Engineer: The target is a methyltransferase type 11 domain-containing protein from Lactobacillales.

Target sequence: MEWDAKKYNTTHDFIFKYGAGLLELLPKEPKKVLDIGCGTGELTNQIAELGHEVTGIDQSINMINQAKESYPQLNVLQEDILNPSKRIGLYDSVFSNAVFHWIPDQELLLKNIAEHLKVNGQLLCEFGAVGNVQAIREAFGHELNMLGIVVEEPFCFTSVKDYRVLLLKHHFEIVEILEYDRPTPLKGGRSGLREWMEQFYAGELNELSKEEKETAFRNMERDLAPKLWKEDHWEADYRRLRIHALKK

Starting minibinder: SDAEELRRKSNQLMAAVRAGMAEGLSMGRIRRRMKALFERQQAASNEAVRRGLRSAFRDFVFELMSLQL

Modelled complex:
């Protein structure tokens, strides 16, 4: 089975905006931008190409080394936003995509972001919301529970309701906050769900025998097919929280 | 030096990720290819380089996961 990217784009516009839609909310004129969790620098480079003075940060030296290798002109720093150094400085906008749901201390995160924003500075971020891949997570959790295995996931998937409270507490004015579904077609055809599972749950799957793993996959495919099988591919039930706020 | 070897082998791991993405492979297949390369690198490296490559492999898998969540 062959996946046509052009056909996919015309029917799933929302799906192909992995942070690209967030880029559209940056100021039209050049500004100083901090990219939190810059990874290998692709979005950081896109921010620079829009004309902004961007600094990317990531706590992983391995990510920073890759970003410098790929984009030698970018200003990228090994930093932990939960324990920032003075070299980070102040910014007109803070940008972050797909990072905040990995950070357990959301209070400290917002406090430190506010300290690195100018007054009326912009926070633009998007990350996994409550319900993100919930059908898949619940199906797999059920299979592991039947085997007596407990999964402790490191995600902070939160809601508009809860995050609004945190933003207001930290003196942000909310321009827009929303949750939205981002159903995402998976590559791999019939095997796509299993391949997705191997990506995200390799550790947990390695705890299973070959037979236990095969049984879990078959049960999940049966149970999820009504919701997540789409004619010729699996679809992951992603859900996002998007934030546009101003520091006051 | 160990630092040069670590950088070179880390770049090979990320190059495998990018090649798989260009081929249109699923992220699970990309991870599998990356793991196979990583295991060969472990077998061919001294302990200092092996330790650094374990750190790089974990971070690159984490980045691959983050692109989807």
């Amino acid at each position: 089975m062959e996946w046509d990217a052009k056909k996919y784009n015309t029917t799933h516009d929302f799906i192909f905006k992995y942070g690209a839609g967030l880029l559209e909310l940056l100021p039209k004129e050049p500004k100083k931008v901090l990219d939190i969790g810059c990874g290998t620098g692709e979005l950081t480079n896109q921010i620079a190409e829009l004309g902004h003075e961007v600094t990317g940060i990531d706590q992983s030296i391995n990510m920073i080394n890759q970003a410098k290798e790929s984009y030698p002109q970018l200003n990228v720093l090994q930093e932990d936003i939960l324990n920032p150094s003075k070299r980070i400085g102040l910014y007109d906008s803070v940008f972050s995509n797909a990072v905040f749901h990995w950070i357990p201390d959301q209070e400290l995160l917002l406090k430190n972001i506010a300290e690195h924003l100018k007054v009326n500075g912009q926070l633009l971020c998007e990350f996994g919301a409550v319900g993100n891949v919930q059908a898949i997570r619940e199906a797999f959790g059920h299979e592991l529970n039947m085997l007596g295995i407990v999964v402790e996931e490191p995600f902070c998937f939160t809601s508009v309701k809860d995050y609004r409270v945190l933003l207001l507490k930290h003196h942000f004015e909310i321009v827009e906050i929303l949750e939205y579904d981002r159903p995402t077609p998976l590559k791999g055809g019939r095997s796509g769900l299993r391949e997705w599972m191997e990506q995200f749950y390799a550790g947990e799957l390695n705890e299973l025998s070959k037979e236990e793993k095969e049984t879990a996959f078959r049960n999940m495919e049966r149970d999820l097919a009504p919701k997540l099988w789409k004619e010729d591919h699996w679809e992951a039930d992603y859900r996002r929280l998007r934030i546009h706020a101003l520091k006051k | 030096s160990d630092a040069e070897e670590l950088r070179r082998k880390s770049n090979q791991l990320m190059a495998a990720v990018r090649a798989g993405m260009a081929e249109g492979l699923s992220m699970g297949r990309i991870r599998r290819r990356m793991k196979a390369l990583f295991e060969r690198q472990q077998a061919a490296s001294n302990e200092a380089v092996r330790r650094g490559l374990r750190s790089a492999f974990r971070d690159f898998v984490f980045e691959l996961m983050s692109l989807q969540l």

Analyst: The structures and binding changes discussed here are all computed, not measured.

Engineer: What does F60Y do in the binder's third helix?

Analyst: It is predicted to weaken binding. Binder Phe60 rests against target Asn62, Met63 and Gln66, and the added hydroxyl may lack room or a partner there. The mutant has no reliable bound structure, so that is only an inference.

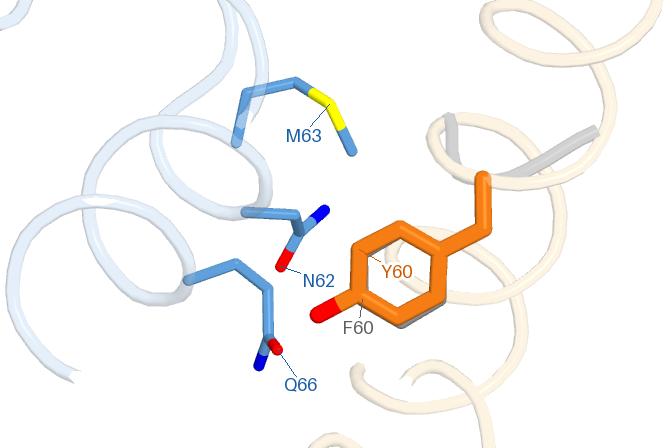
F60Y is overlaid on the earlier pose, with the old side chain gray, the new one orange, and target Asn62, Met63 and Gln66 blue. Dashes in these pictures mark polar contacts in a single prediction; only those that persist from model to model count as bonds in the text.

Engineer: And A16R, in the first helix?

Analyst: Predicted binding is weaker than for the starting design. Binder Ala16 has no lasting contact with the target, and the arginine mutant cannot be placed with confidence, so the contacts do not explain this result.

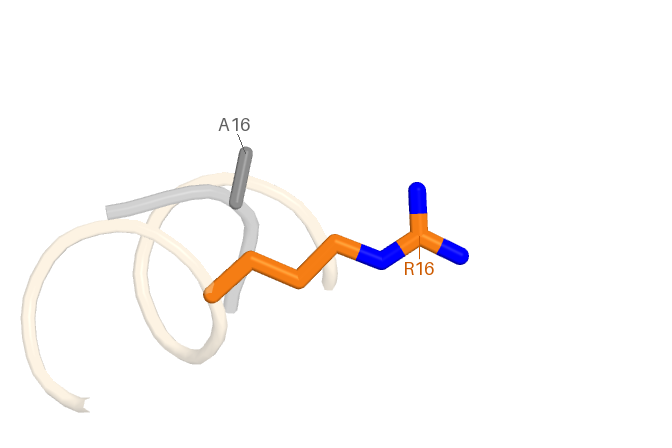
A16R is overlaid on the earlier pose, with no target residue near enough to draw.

Engineer: How does A56L fare in the third helix?

Analyst: This substitution is also predicted to weaken binding. The small methyl group of binder Ala56 lies against target Asn62. Leucine reaches considerably farther and may crowd that spot, though how the mutant sits is uncertain.

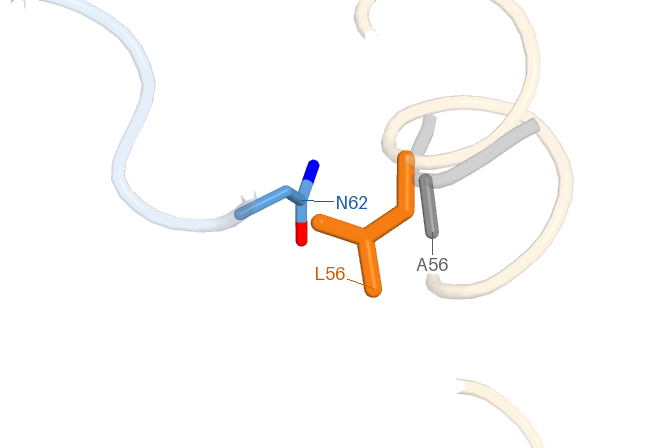
A56L is shown on the earlier pose beside target Asn62.

Engineer: What about F60H?

Analyst: Binding is expected to weaken, and no dependable arrangement emerges for the complex. Histidine is smaller and more polar than phenylalanine. Together with the tyrosine result, this suggests that the patch around target Met63 prefers a nonpolar ring.

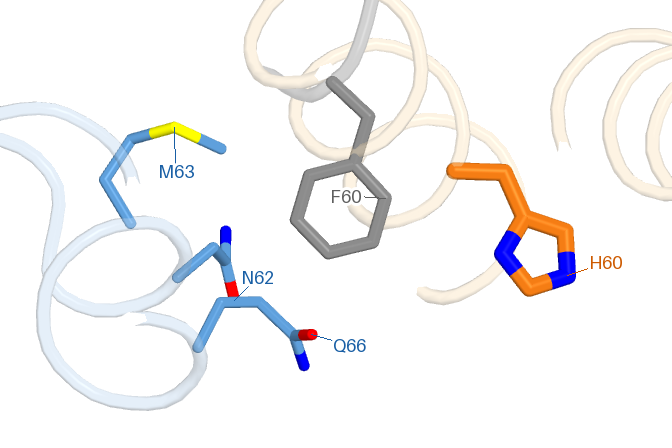
F60H is superimposed on the earlier pose near target Asn62, Met63 and Gln66.

Engineer: What happens with G24V, in the loop after the first helix?

Analyst: The prediction is weaker binding, with the mutant's placement unresolved. Binder Gly24 only grazes target Lys187, which explains little. Glycine allows backbone angles that valine strains to adopt, so the cost may lie in the shape of the turn.

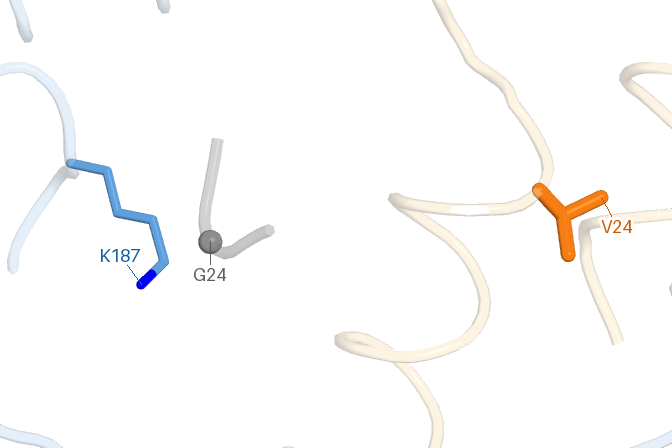
G24V appears on the earlier pose next to target Lys187.

Engineer: How about N11S, in the first helix?

Analyst: It is predicted to weaken binding relative to the start. Binder Asn11 forms a hydrogen bond with target Gln66. Serine can also make hydrogen bonds but may be too short here, although the modelled complex is too uncertain to confirm that.

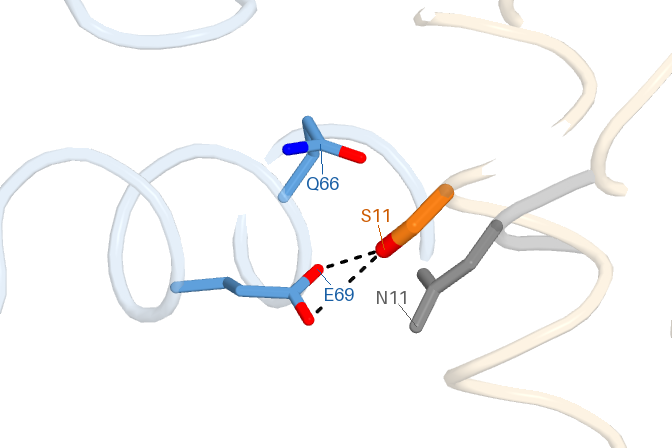
N11S is shown with target Gln66 and Glu69.

Engineer: What comes of E63Q+Q68K, both in the third helix?

Analyst: Together they are predicted to weaken binding. Binder Glu63 lies against target Met63. Binder Gln68 nestles against target Phe200 and Tyr238, while its backbone hydrogen-bonds to target Arg182 and Tyr238. Lysine might bring a poorly compensated charge into that aromatic area, but the new contacts are unclear and neither substitution can be blamed separately.

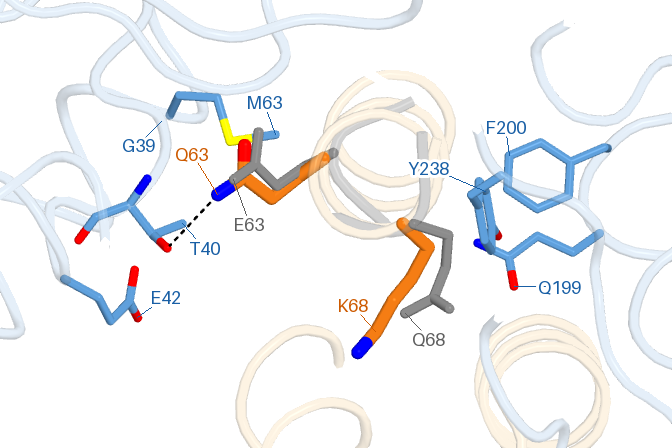
E63Q+Q68K is shown among target residues including Met63, Phe200 and Tyr238.

Engineer: And N11D?

Analyst: Weaker binding is predicted, again without a trustworthy bound structure. Aspartate is about the size of asparagine, but its side chain cannot donate a hydrogen bond to target Gln66, and nearby target Glu69 may repel it. Considering serine too, the position seems to favor the reach and neutrality of an amide.

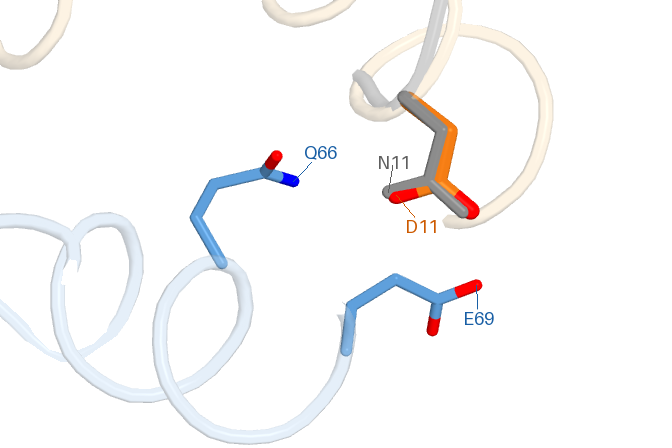
N11D is laid over the earlier pose beside target Gln66 and Glu69.

Engineer: What does R29H do in the second helix?

Analyst: It leaves predicted binding about the same. Binder Arg29 leans on target Glu195 and forms a salt bridge with it, whereas histidine hardly reaches it. Binder Arg32 picks up a salt bridge to the same glutamate, which may compensate. The starting sequence remains the best design so far.

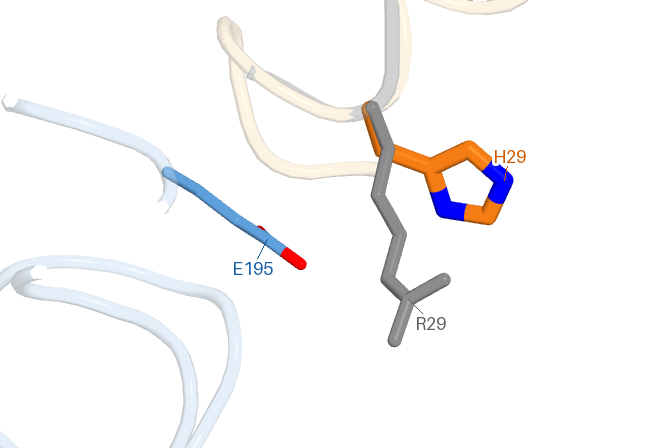
R29H is shown with target Glu195.

Engineer: What about R31N, on the same helix?

Analyst: That is predicted to weaken binding. Binder Arg31 donates a hydrogen bond to the backbone of target Gln199. The much shorter asparagine may fail to span the gap, though the mutant's own contacts cannot be established.

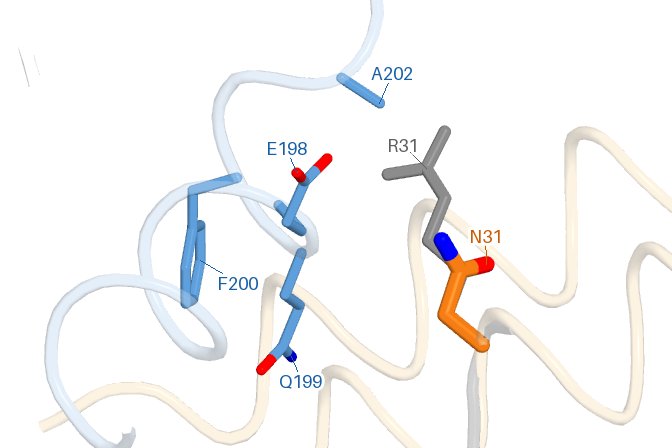
R31N is overlaid on the earlier pose near target Glu198, Gln199, Phe200 and Ala202.

Engineer: How does M65V+S66Y fare, late in the third helix?

Analyst: The pair is expected to weaken binding. Binder Met65 sits against target Trp102 and Phe200, and binder Ser66 hydrogen-bonds to that tryptophan. Valine is shorter than methionine and less suited to a helix, while tyrosine is far bulkier than serine. Either could disturb the fit, and there is no reliable structure to distinguish them.

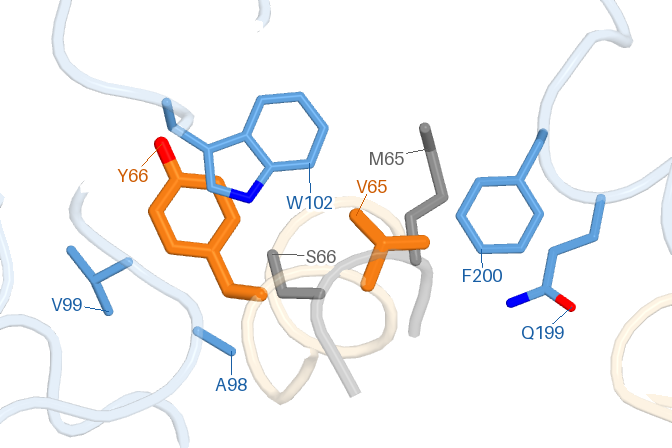
M65V+S66Y is drawn on the earlier pose with target residues including Trp102 and Phe200.

Engineer: And D59S+L69A, in the third helix and at the binder's tail?

Analyst: Predicted binding weakens, and the mutant's position is in doubt. Binder Asp59 hydrogen-bonds to target Ser60 and Asn62. Binder Leu69 tucks among target Trp102, Phe155, Phe200 and Tyr238, with its backbone bonded to target Arg240. Shortening both side chains could sacrifice polar contacts, hydrophobic packing or both.

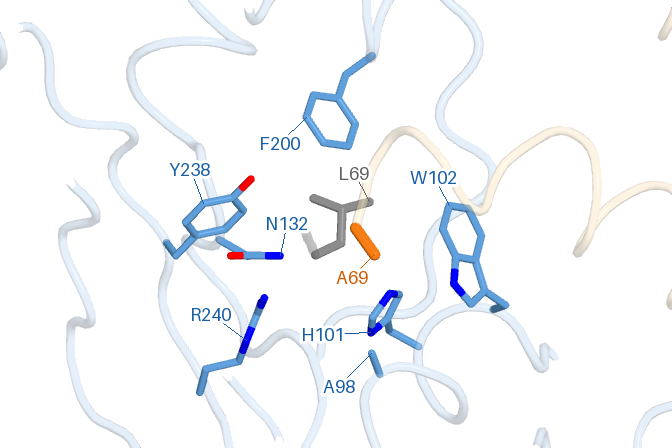
The L69A substitution is shown with target residues including Trp102, Phe200, Tyr238 and Arg240.

Engineer: What happens with M27F, at the start of the second helix?

Analyst: It is predicted to strengthen binding. Binder Met27 rests on target Gln199, and phenylalanine keeps that contact while also reaching target Phe14. Packing between the aromatic rings plausibly helps, as may a salt bridge that appears between binder Arg32 and target Glu198. M27F is carried forward in the best design so far.

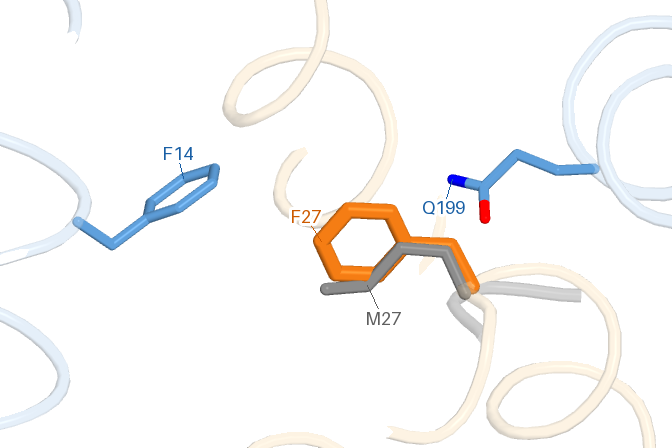
M27F is shown with target Phe14 and Gln199.

Engineer: On that background, what does E63W+M65K do?

Analyst: It is predicted to strengthen binding greatly. Where binder Glu63 lay against target Met63, tryptophan also covers target Thr11 and Thr40. Binder Lys65 gives up methionine's packing with target Gln199, but stays against target Trp102 and Phe200 and adds a hydrogen bond to the Phe200 backbone. The broad indole probably buries more surface, while lysine offers a greasy stem with a polar tip. Since they arrive together, neither earns the credit alone.

Elsewhere, binder Met21 meets target Thr11, and the backbones of binder Gly28 and Val61 gain hydrogen bonds to the target's Glu195 backbone and Gln199, respectively. Binder Arg31 loses its bond to the target Gln199 backbone, and the binder Gln68 backbone loses its bond to target Arg182. Both substitutions are kept.

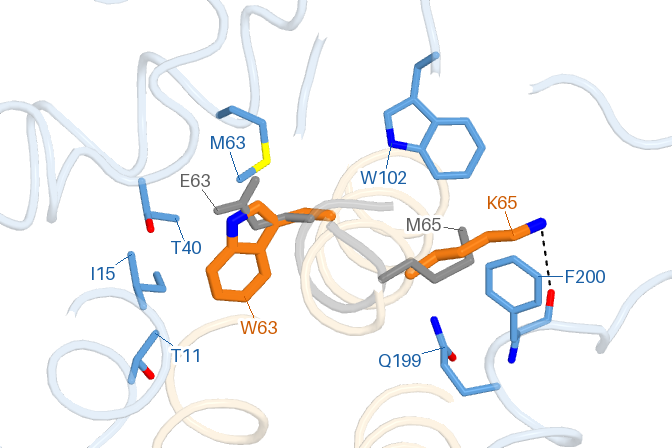
E63W+M65K is shown with target residues including Thr11, Thr40, Met63, Trp102 and Phe200.

Engineer: What about adding A56V+Q68M in the third helix?

Analyst: Predicted binding is essentially unchanged from the best design so far. Binder Val56 touches target Asn62, as alanine does. Binder Met68 retains glutamine's packing against target Trp196, Gln199 and Phe200 and its backbone bond to target Tyr238, but loses the hydrogen bond to the Trp196 backbone.

Binder Met21 gains contact with target Phe14, and binder Arg32 forms a salt bridge with target Glu195. Meanwhile, binder Phe60 loses contact with target Asn62, as does binder Trp63 with target Thr11. These gains and losses may cancel, and the pair is not kept.

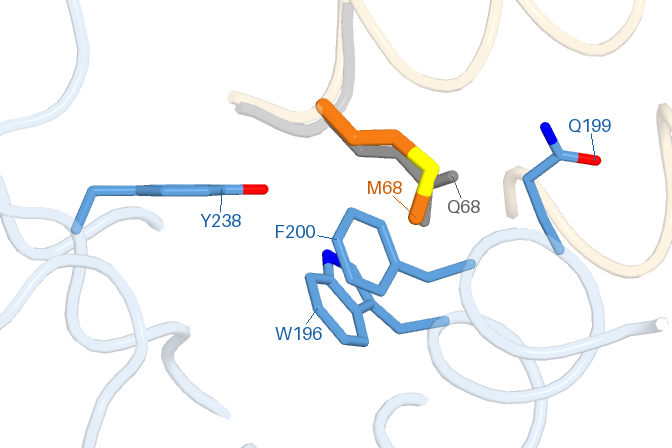
The Q68M substitution is shown with target Trp196, Gln199, Phe200 and Tyr238.

Engineer: Which design comes out best overall?

Analyst: The one carrying M27F+E63W+M65K. It is predicted to bind far more strongly than the start, and its interface is modelled with confidence.

Its sequence is: SDAEELRRKSNQLMAAVRAGMAEGLSFGRIRRRMKALFERQQAASNEAVRRGLRSAFRDFVFWLKSLQL

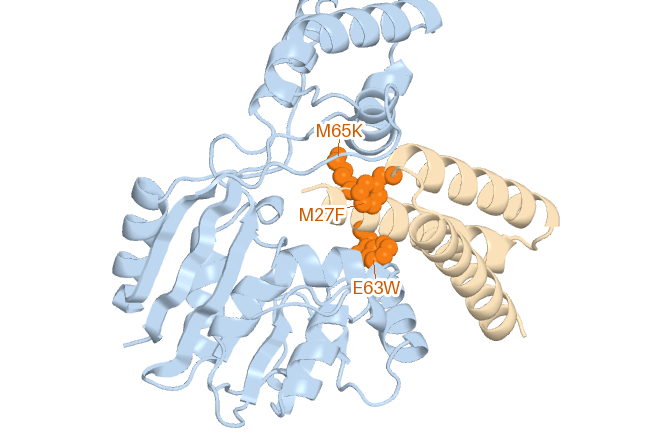
The whole complex shows the target in pale blue and the binder in pale orange, with the M27F+E63W+M65K side chains as orange spheres.

Engineer: So what does this target want from a binder?

Analyst: The predictions favor aromatic side chains at particular binder positions: Phe27 against target Phe14 and Gln199, Phe60 by target Met63, and Trp63 across target Thr11, Thr40 and Met63. The tryptophan is supported only alongside binder Lys65, which combines packing and hydrogen bonding at target Phe200. Binder Ser66, Gln68 and the hydrophobic Leu69 also engage the target's aromatic area around Trp102 and Phe200, though their substitutions all come in pairs.

Among polar contacts, the predictions favor a neutral amide at binder position 11, facing target Gln66 and Glu69, and a long side chain such as arginine at 31, near target Gln199. Binder Asp59 is probably worth keeping for its bonds to target Ser60 and Asn62. There is some latitude, since R29H and the A56V+Q68M pair change little.

They disfavor polar rings at binder position 60, serine or aspartate at 11, arginine at 16, valine at 24, asparagine at 31 and leucine at 56, along with the pairs E63Q+Q68K, M65V+S66Y and D59S+L69A. Extra bulk appears to pay where it reaches new target surface while preserving the position's existing packing.